# Side-chain recognition between a minibinder and an acyl-CoA thioester hydrolase

The target was an acyl-CoA thioester hydrolase from Caldanaerobius.

Target sequence: MHTTKVRVRYAETDQMGVAYNVNYFIWFEVGRTEYMRDINIPYSLLEKKGIFMPVVENHCRYIKPALYDQLLTINTKITELRAASIKFQYEILDGEELLAEGYVKLAFTDKNMRPINMKKMYADLWEILDKYCEDDE

Starting minibinder: MSDDELEEKGFEYYEEIYKVIEEKGLADDPDANRMAFYVVYLAIVGADEEELEKTKKRIIEEIRQ

Backbone model:
């Protein structure tokens, strides 16, 4: 499991200081990209190799609103890894309080949206990701 | 059929569609490439094999006109 923090910015909130729902997916992206960086497979490395990860499905369950100036904890883990797809699971917290949870499913593709079989074509990278893959909680 | 087997079927169907795209000279057409990818999308989100096969056939028919 990977942990990163983001501060809720004024531009991310309505006039009452409540975060707009779309920002949760941006925060998921922050968590995912920092996770990949920390395991030494940053998005920039993948892209240099011609590997892209378009989003196929987003899901977010909003439990309690995030508010302006809160320091959010984003917990990210890989929960499914297949030959051409990956699933990340997320929790967003304020301290110990769960504000949201969700997941993102992504495909592995080239720049032209042609699917990449990571397990066959990039076995070394696939094995690294598989090592970090966890069961759901 | 397992989720892994379903994704492999999606790749097979994608390859069938892509051959038709190349035959029609559409390899650089973004719309054609998105249509071909849709069968892989369905496999990732858990559509069954019957839906994948129907989608493959429909896409090929549309590309050939």
């Amino acid at each position: 499991m990977h942990t990163t923090k983001v501060r809720v910015r004024y531009a991310e909130t309505d006039q009452m200081g409540v975060a707009y729902n779309v920002n949760y997916f941006i925060w998921f992206e922050v968590g995912r990209t920092e996770y990949m960086r920390d395991i030494n497979i940053p998005y920039s490395l993948l892209e240099k190799k011609g590997i892209f990860m378009p989003v196929v499905e987003n899901h977010c369950r909003y439990i309690k609103p995030a508010l302006y100036d809160q320091l959010l904890t984003i917990n990210t883990k890989i929960t499914e890894l297949r030959a051409a797809s990956i699933k990340f699971q997320y929790e967003i917290l304020d301290g110990e309080e769960l504000l949201a949870e969700g997941y993102v499913k992504l495909a592995f593709t080239d720049k032209n949206m042609r699917p990449i079989n990571m397990k066959k074509m990039y076995a070394d990278l696939w094995e690294i990701l598989d090592k970090y893959c966890e069961d759901d909680e | 059929m397992s989720d892994d087997e379903l994704e492999e079927k999606g790749f097979e169907y994608y390859e069938e569609i892509y051959k038709v795209i190349e035959e029609k000279g559409l390899a650089d057409d973004p719309d054609a490439n998105r249509m071909a990818f849709y069968v892989v999308y369905l496999a990732i989100v858990g559509a069954d094999e019957e839906e994948l096969e129907k989608t493959k056939k429909r896409i090929i028919e549309e590309i050939r006109q």

All structures and binding effects described here came from computation, not from measurement.

## The Arg82 loop and the surface around Pro115

The first mutant had arginine in place of Glu7, leucine in place of Ala27 and arginine in place of Phe37. Glu7 had formed a salt bridge with target Arg82 and hydrogen bonds to Ser85 and the Ala84 backbone. Phe37 had rested on target Ala107, Thr109 and Met113, while Ala27 had no regular partner. Predicted binding was reduced, and the starting sequence remained the working design. No reliable binding mode emerged. Repulsion between Arg7 and Arg82 was one possible cause, though no substitution was isolated.

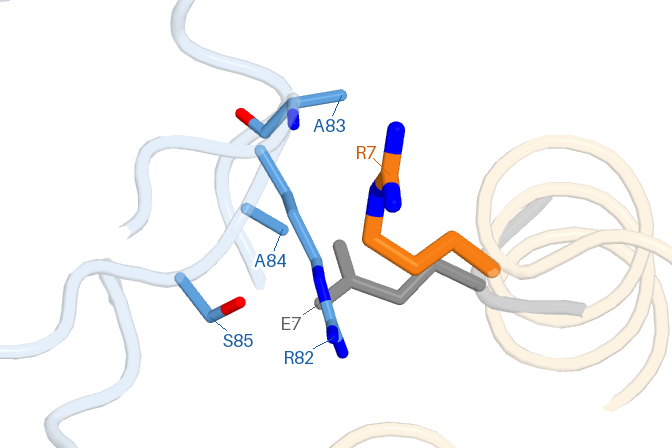
Arginine in place of Glu7, overlaid on the earlier pose near Arg82 and Ser85, with the old side chain gray, the new one orange and target residues blue. In every panel, a dashed line is a polar contact in that particular model; a bond that most other predictions lack is treated as absent in the text.

Aspartate in place of Phe37, on its own, removed the ring from that same patch of the second helix's interface. This mutant was expected to be a stronger binder and became the working design. Asp37 lay against target Arg114 and Pro115 and formed a salt bridge with the arginine. Binder Asn33 gained a hydrogen bond to Arg114, while Tyr14 and Tyr18 lost their packing there. Pairing with the arginine's charge was apparently worth more than the aromatic contacts.

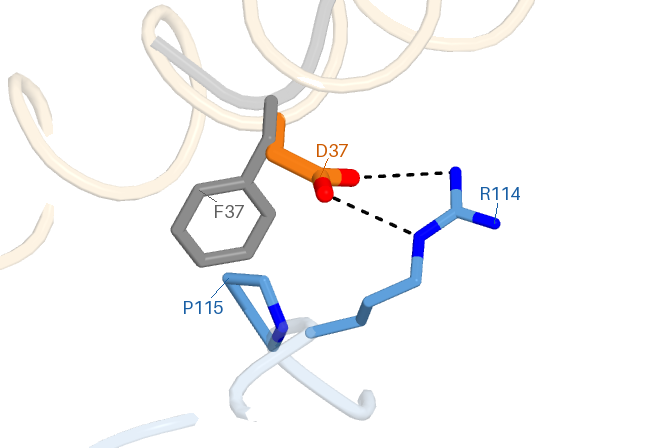
Aspartate in place of Phe37 by target Arg114 and Pro115, with the old binder overlaid on the new pose.

Next came proline in place of Glu7, with leucine in place of both Phe11 and Val40. Glu7 had hydrogen-bonded along the target backbone from Ala83 to Ser85, Phe11 had covered Ala84 and Pro115 through Asn117, and Val40 had touched Pro115. The mutant was predicted to bind far worse and was dropped. Its placement was uncertain. Proline could not supply glutamate's side-chain hydrogen bonds, and either leucine may have spoiled the fit around Pro115.

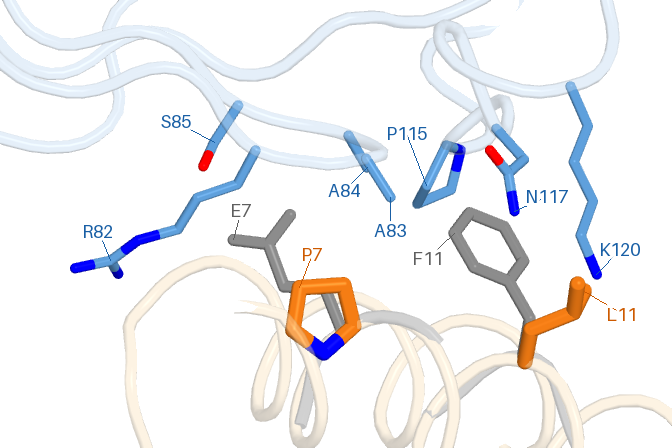
Leucine in place of Phe11 and proline in place of Glu7, overlaid on the earlier pose near target Arg82 to Ser85 and Pro115.

Leucine in place of Val45 lengthened a second-helix side chain that had only grazed target Val56. Predicted binding was improved, and the substitution was kept. Leu45 packed against Val56, suggesting that its extra reach closed a small hydrophobic gap.

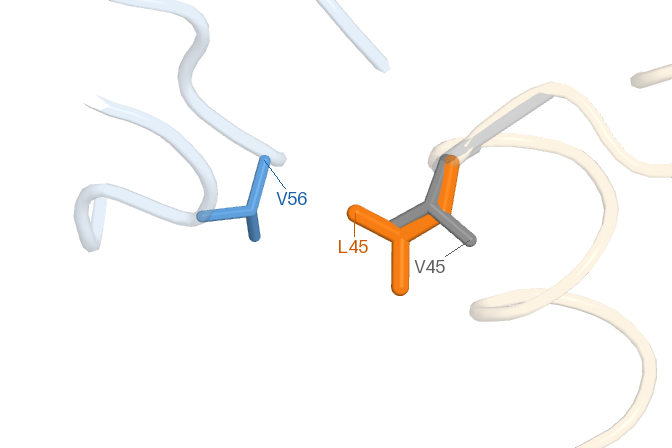
Leucine in place of Val45 beside target Val56.

## The acidic face of the first helix

Alanine in place of Asp4, leucine in place of Glu7 and histidine in place of Asp37 were combined. Asp4 had paired with target Lys119 and the Ala83 backbone, Glu7 had bonded to the Ala83 to Ser85 stretch, and Asp37 had paired with Arg114. The mutant was expected to be a much weaker binder and was discarded. It had no dependable docked position, plausibly because polar anchors on both helices vanished together.

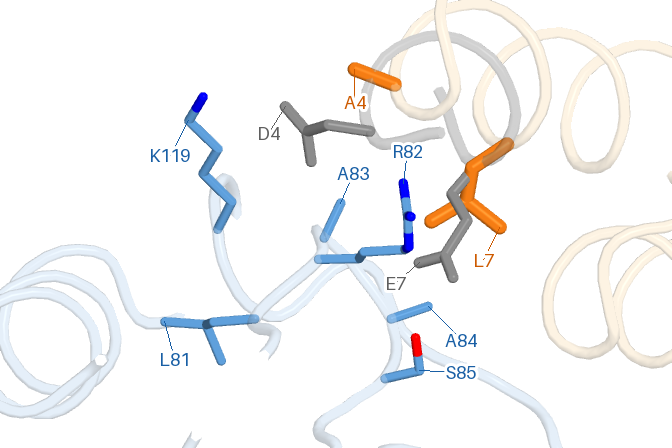
Leucine in place of Glu7 and alanine in place of Asp4, near target Arg82 to Ser85 and Lys119.

Lysine in place of Glu8 reversed the charge of a residue that had touched target Ala83, hydrogen-bonded to Asn117 and formed a salt bridge with Lys120. Predicted binding was reduced, so Glu8 stayed. Lys8 found no lasting partner, and its positive charge probably suited the neighboring target lysines poorly.

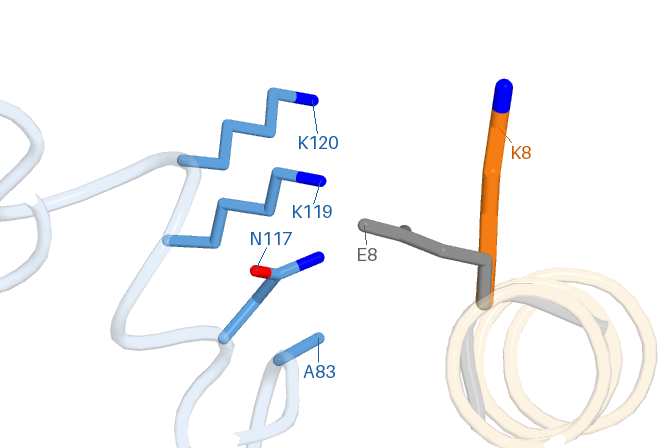
Lysine in place of Glu8 near target Ala83, Asn117 and Lys120.

Another mutant carried lysine in place of Asp3, threonine in place of Asp4 and leucine in place of Tyr41. The aspartates had paired with target Arg82 and Lys119 respectively, while Tyr41 had packed against Val56 and Pro115 and hydrogen-bonded to the Met113 backbone. It was predicted to bind much worse and was set aside. Lys3 brought a like charge close to Arg82, Thr4 only brushed the target, and Leu41 lost steady contact. Both repulsion and lost packing could have contributed.

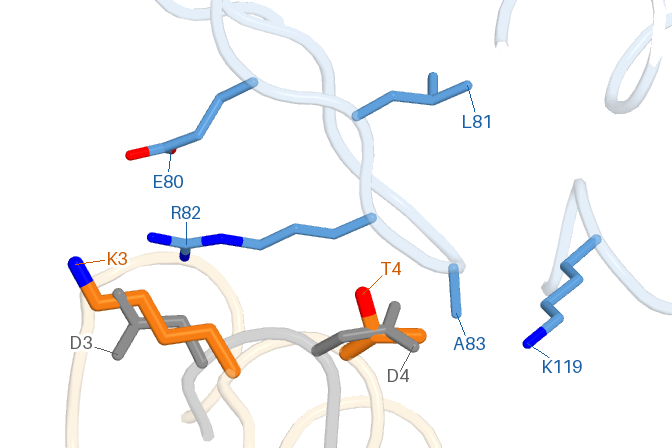
Threonine in place of Asp4 and lysine in place of Asp3, near target Arg82, Ala83 and Lys119.

Glutamine in place of Asp3 neutralized one partner of target Arg82. Predicted binding was essentially unchanged, and the working design kept its aspartate. Gln3 still leaned on the arginine, so this salt bridge near the helix end seemed dispensable.

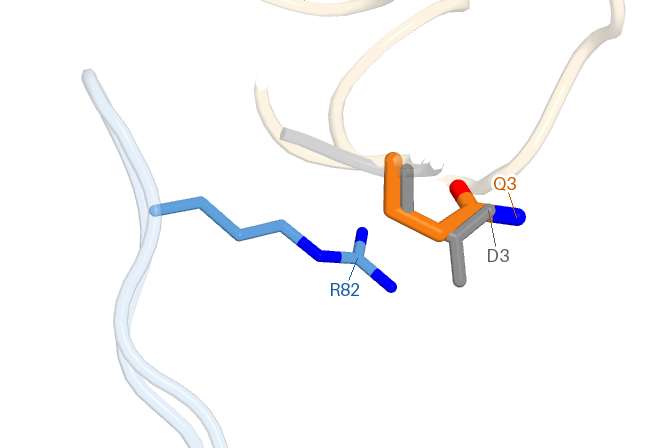
Glutamine in place of Asp3 beside target Arg82.

## Around Arg114 and Arg82

Glutamine in place of Tyr14 removed a first-helix hydroxyl that had hydrogen-bonded to target Arg114. The mutant was predicted to bind about as well and was not adopted. Gln14 made no consistent contact, and binder Asn33 also lost its hydrogen bond to Arg114. Neither bond appeared to matter much.

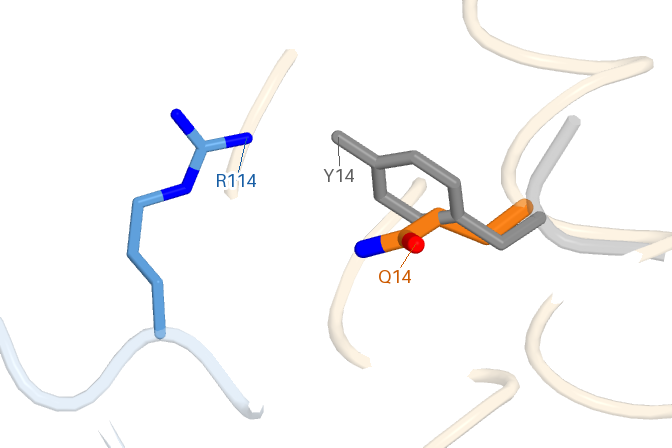
Glutamine in place of Tyr14 near target Arg114.

Glutamate in place of both Asp3 and Lys24 was joined by isoleucine in place of Asn33. Asp3 had paired with target Arg82, Lys24 had lacked a partner, and Asn33 had packed against and hydrogen-bonded to Arg114. Predicted binding hardly moved, and the working design stood. Glu3 preserved the salt bridge but approached the like-charged target Glu80, Glu24 stayed free, and Ile33 retained only the packing. These effects may have been small or offsetting.

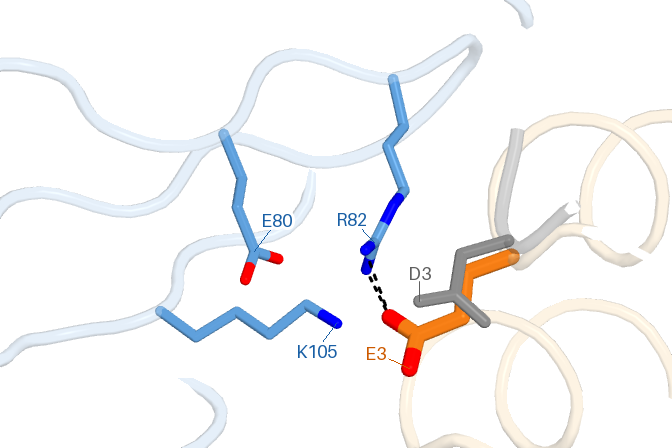
Glutamate in place of Asp3 near target Glu80, Arg82 and Lys105.

The next mutant had threonine in place of Asp3, leucine in place of Glu8 and aspartate in place of Tyr41. This removed salt bridges to target Arg82 and Lys120, along with the ring lying on Val56 and Pro115. A far weaker binder was expected, and it was not retained. No convincing complex formed in the model. A short, charged residue on the nonpolar patch at position 41 was a plausible cause, although an untested one.

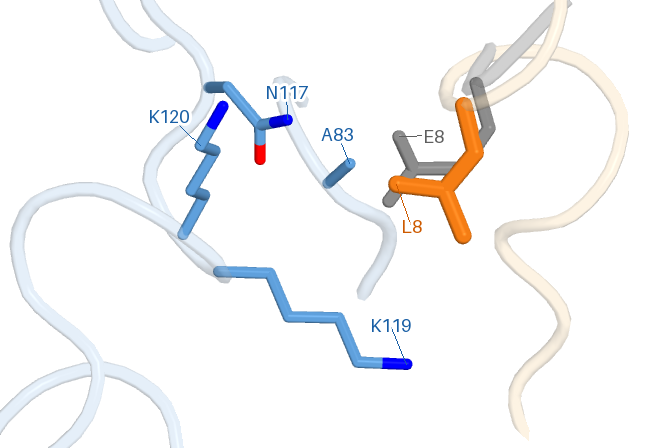
Leucine in place of Glu8 near target Ala83, Asn117 and Lys120.

Glutamine in place of both Glu7 and Tyr14 came with methionine in place of Tyr18. Glu7 had engaged target Arg82 through Ser85, Tyr14 had bonded to Arg114, and Tyr18 had made no steady contact. This mutant was predicted to bind better and became the working design. Gln7 still packed on Arg82 and hydrogen-bonded to Ser85 and the Ala84 backbone, so position 7 apparently needed no charge. Gln14 and Met18 merely skimmed Arg114. The contacts did not explain the gain, and Gln14 alone had made little difference.

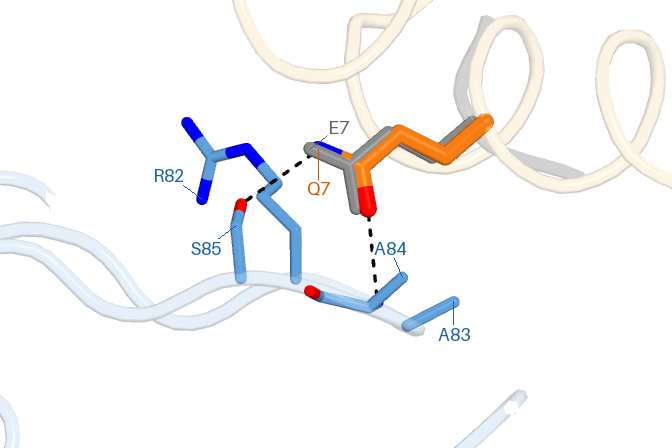
Glutamine in place of Glu7 beside target Arg82 to Ser85.

## The margins of the interface

Glutamate in place of Asp31 extended a second-helix residue with no regular target contact. Predicted binding was unchanged, and Asp31 stayed. The longer acid likewise found no partner.

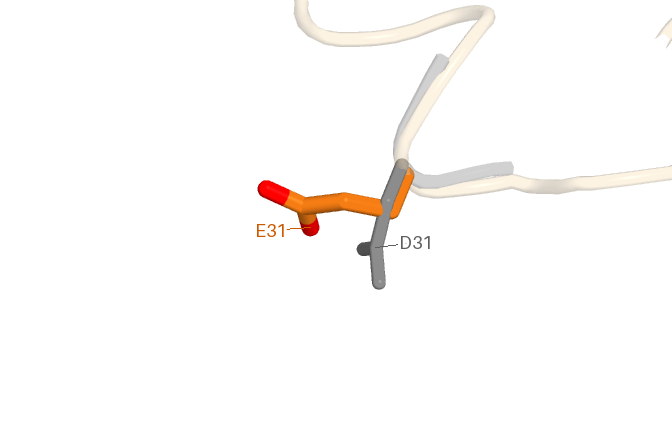
Glutamate in place of Asp31, with no target residue near enough to draw.

Valine in place of Ile59 trimmed a third-helix residue that lay clear of the target. The mutant was expected to bind about equally well and was not carried forward. Val59 also remained outside the interface.

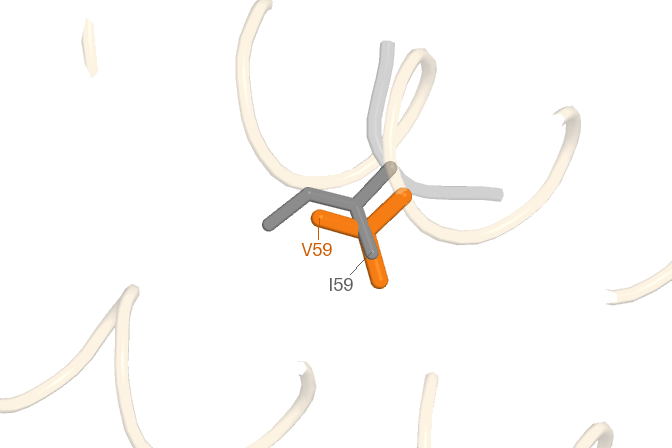
Valine in place of Ile59, with no target residue in drawing range.

## The strand surface and its neighboring loops

Proline in place of Glu8 was combined with tryptophan in place of both Gln14 and Tyr41. Glu8 had bonded to target Asn117 and Lys120, Gln14 had skimmed Arg114, and Tyr41 had contacted Val56, Pro115 and the Met113 backbone. Predicted binding was improved, making this the working design. Trp41 spread over target Ala107, Thr109 and Pro115, Pro8 rested on Ala83, and Trp14 scarcely reached Arg114. Binder Gln7 gained a hydrogen bond to the Ser85 backbone and Asn33 regained its bond to Arg114, while Asp4 lost its salt bridge with Lys119. Closer nonpolar packing may have outweighed the lost charge pairs, but no single substitution could be credited.

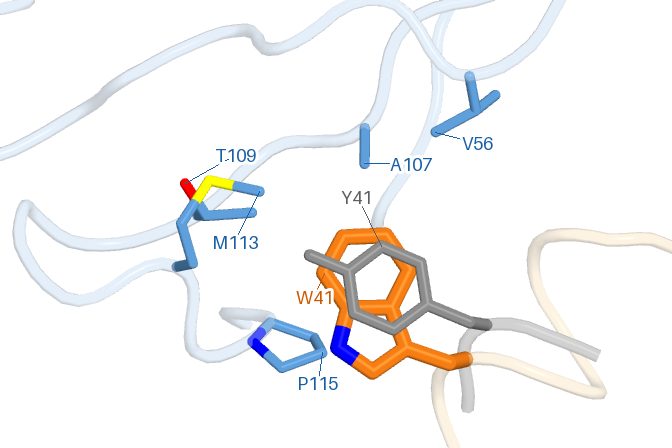
Tryptophan in place of Tyr41 among target Val56, Ala107, Thr109, Met113 and Pro115.

Aspartate in place of Asn33, valine in place of Ile44 and glutamine in place of Leu45 followed. Asn33 had bonded to target Arg114, Ile44 had packed against Ala84, Ala107 and Pro115, and Leu45 by then only brushed Val56. The mutant was expected to be a weaker binder and was dropped. Asp33 gained a salt bridge with Arg114, and Gln45 still grazed Val56. Val44 kept a backbone hydrogen bond to target Lys105 but lost the packing, which probably cost more than the new charge pair supplied.

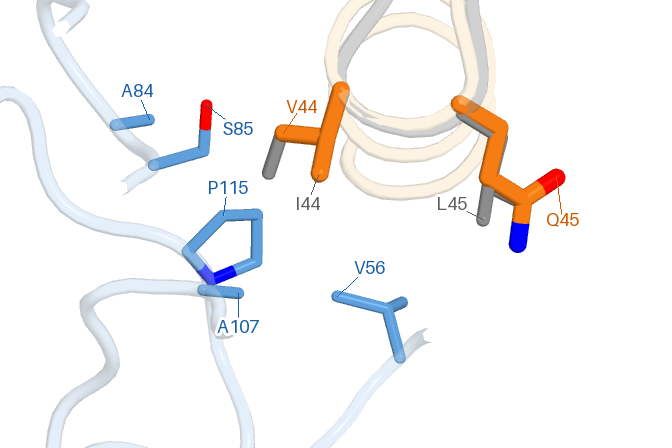
Valine in place of Ile44 and glutamine in place of Leu45, near target Val56, Ala84, Ala107 and Pro115.

Tryptophan in place of Asn33 put a large ring where an amide had hydrogen-bonded to target Arg114. Predicted binding stayed about level, and Asn33 was kept. Trp33 lay against the arginine while binder Asp37 lost its packing there, perhaps an even trade.

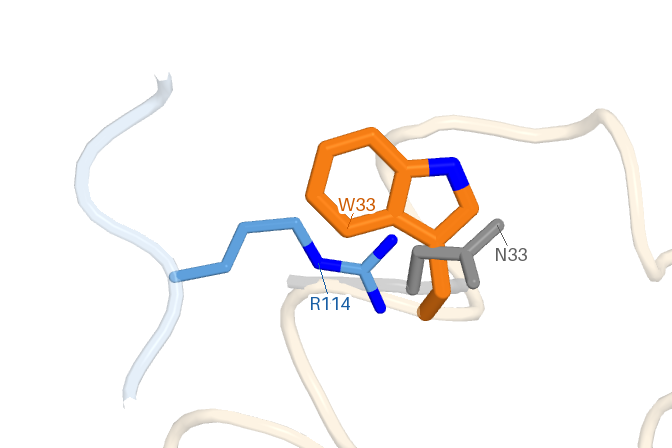
Tryptophan in place of Asn33 beside target Arg114.

Lysine in place of Asp3, tryptophan in place of Phe11 and leucine in place of Ile44 were tried together. Asp3 had only glanced off target Arg82, whereas Phe11 and Ile44 had both packed against Ala84 and Pro115. The mutant was predicted to bind far worse and was discarded. It could not be placed with confidence. Reshaping both hydrophobic residues may have disrupted a close fit, and Lys3 may have repelled Arg82.

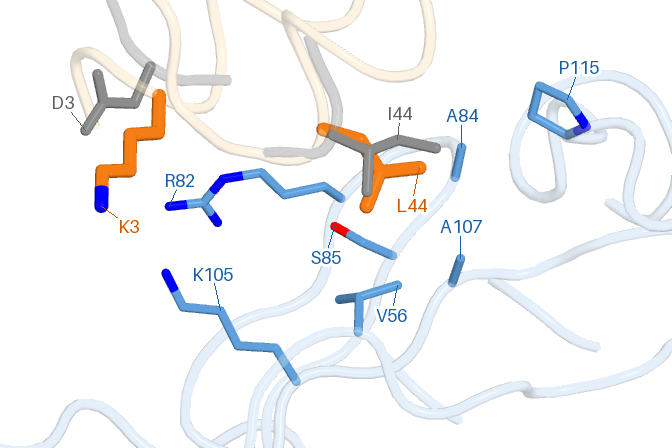
Leucine in place of Ile44 and lysine in place of Asp3, near target Arg82, Ala84, Ala107 and Pro115.

## What the target favored

The best design overall carried Gln7, Pro8, Trp14, Met18, Asp37, Trp41 and Leu45. It was predicted to bind far better than the starting minibinder, with a confidently modelled interface.

Final minibinder: MSDDELQPKGFEYWEEIMKVIEEKGLADDPDANRMADYVVWLAILGADEEELEKTKKRIIEEIRQ

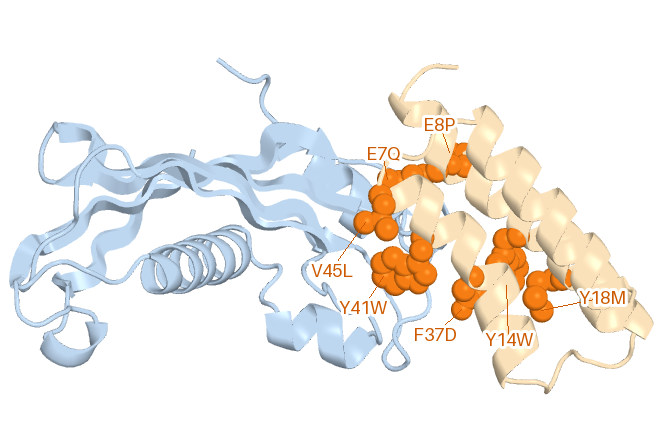
The final complex, with the target pale blue, the binder pale orange and side chains that differ from the start as orange spheres.

The predictions favored a nonpolar center around target Pro115, Ala84 and Ala107, supplied by binder Phe11, Val40, Ile44 and a large aromatic residue at position 41. Beside it, leucine suited position 45 better than valine. Polar anchors flanked this center: aspartate at position 37 paired with target Arg114, and glutamine or glutamate at position 7 hydrogen-bonded to Ser85 and the adjacent backbone. Small residues at binder positions 4 and 8, finally aspartate and proline, rested on target Arg82 and Ala83. Positions 14, 31, 33 and 59 tolerated change, as did position 3 when it held glutamine or an acid.

The predictions argued against positive charge facing the target's arginines and lysines, most directly at binder position 8. They also disfavored smaller residues at position 41, reshaping Phe11 or Ile44, and removing the hydrogen-bonding group at position 7, although that evidence came only from combined substitutions.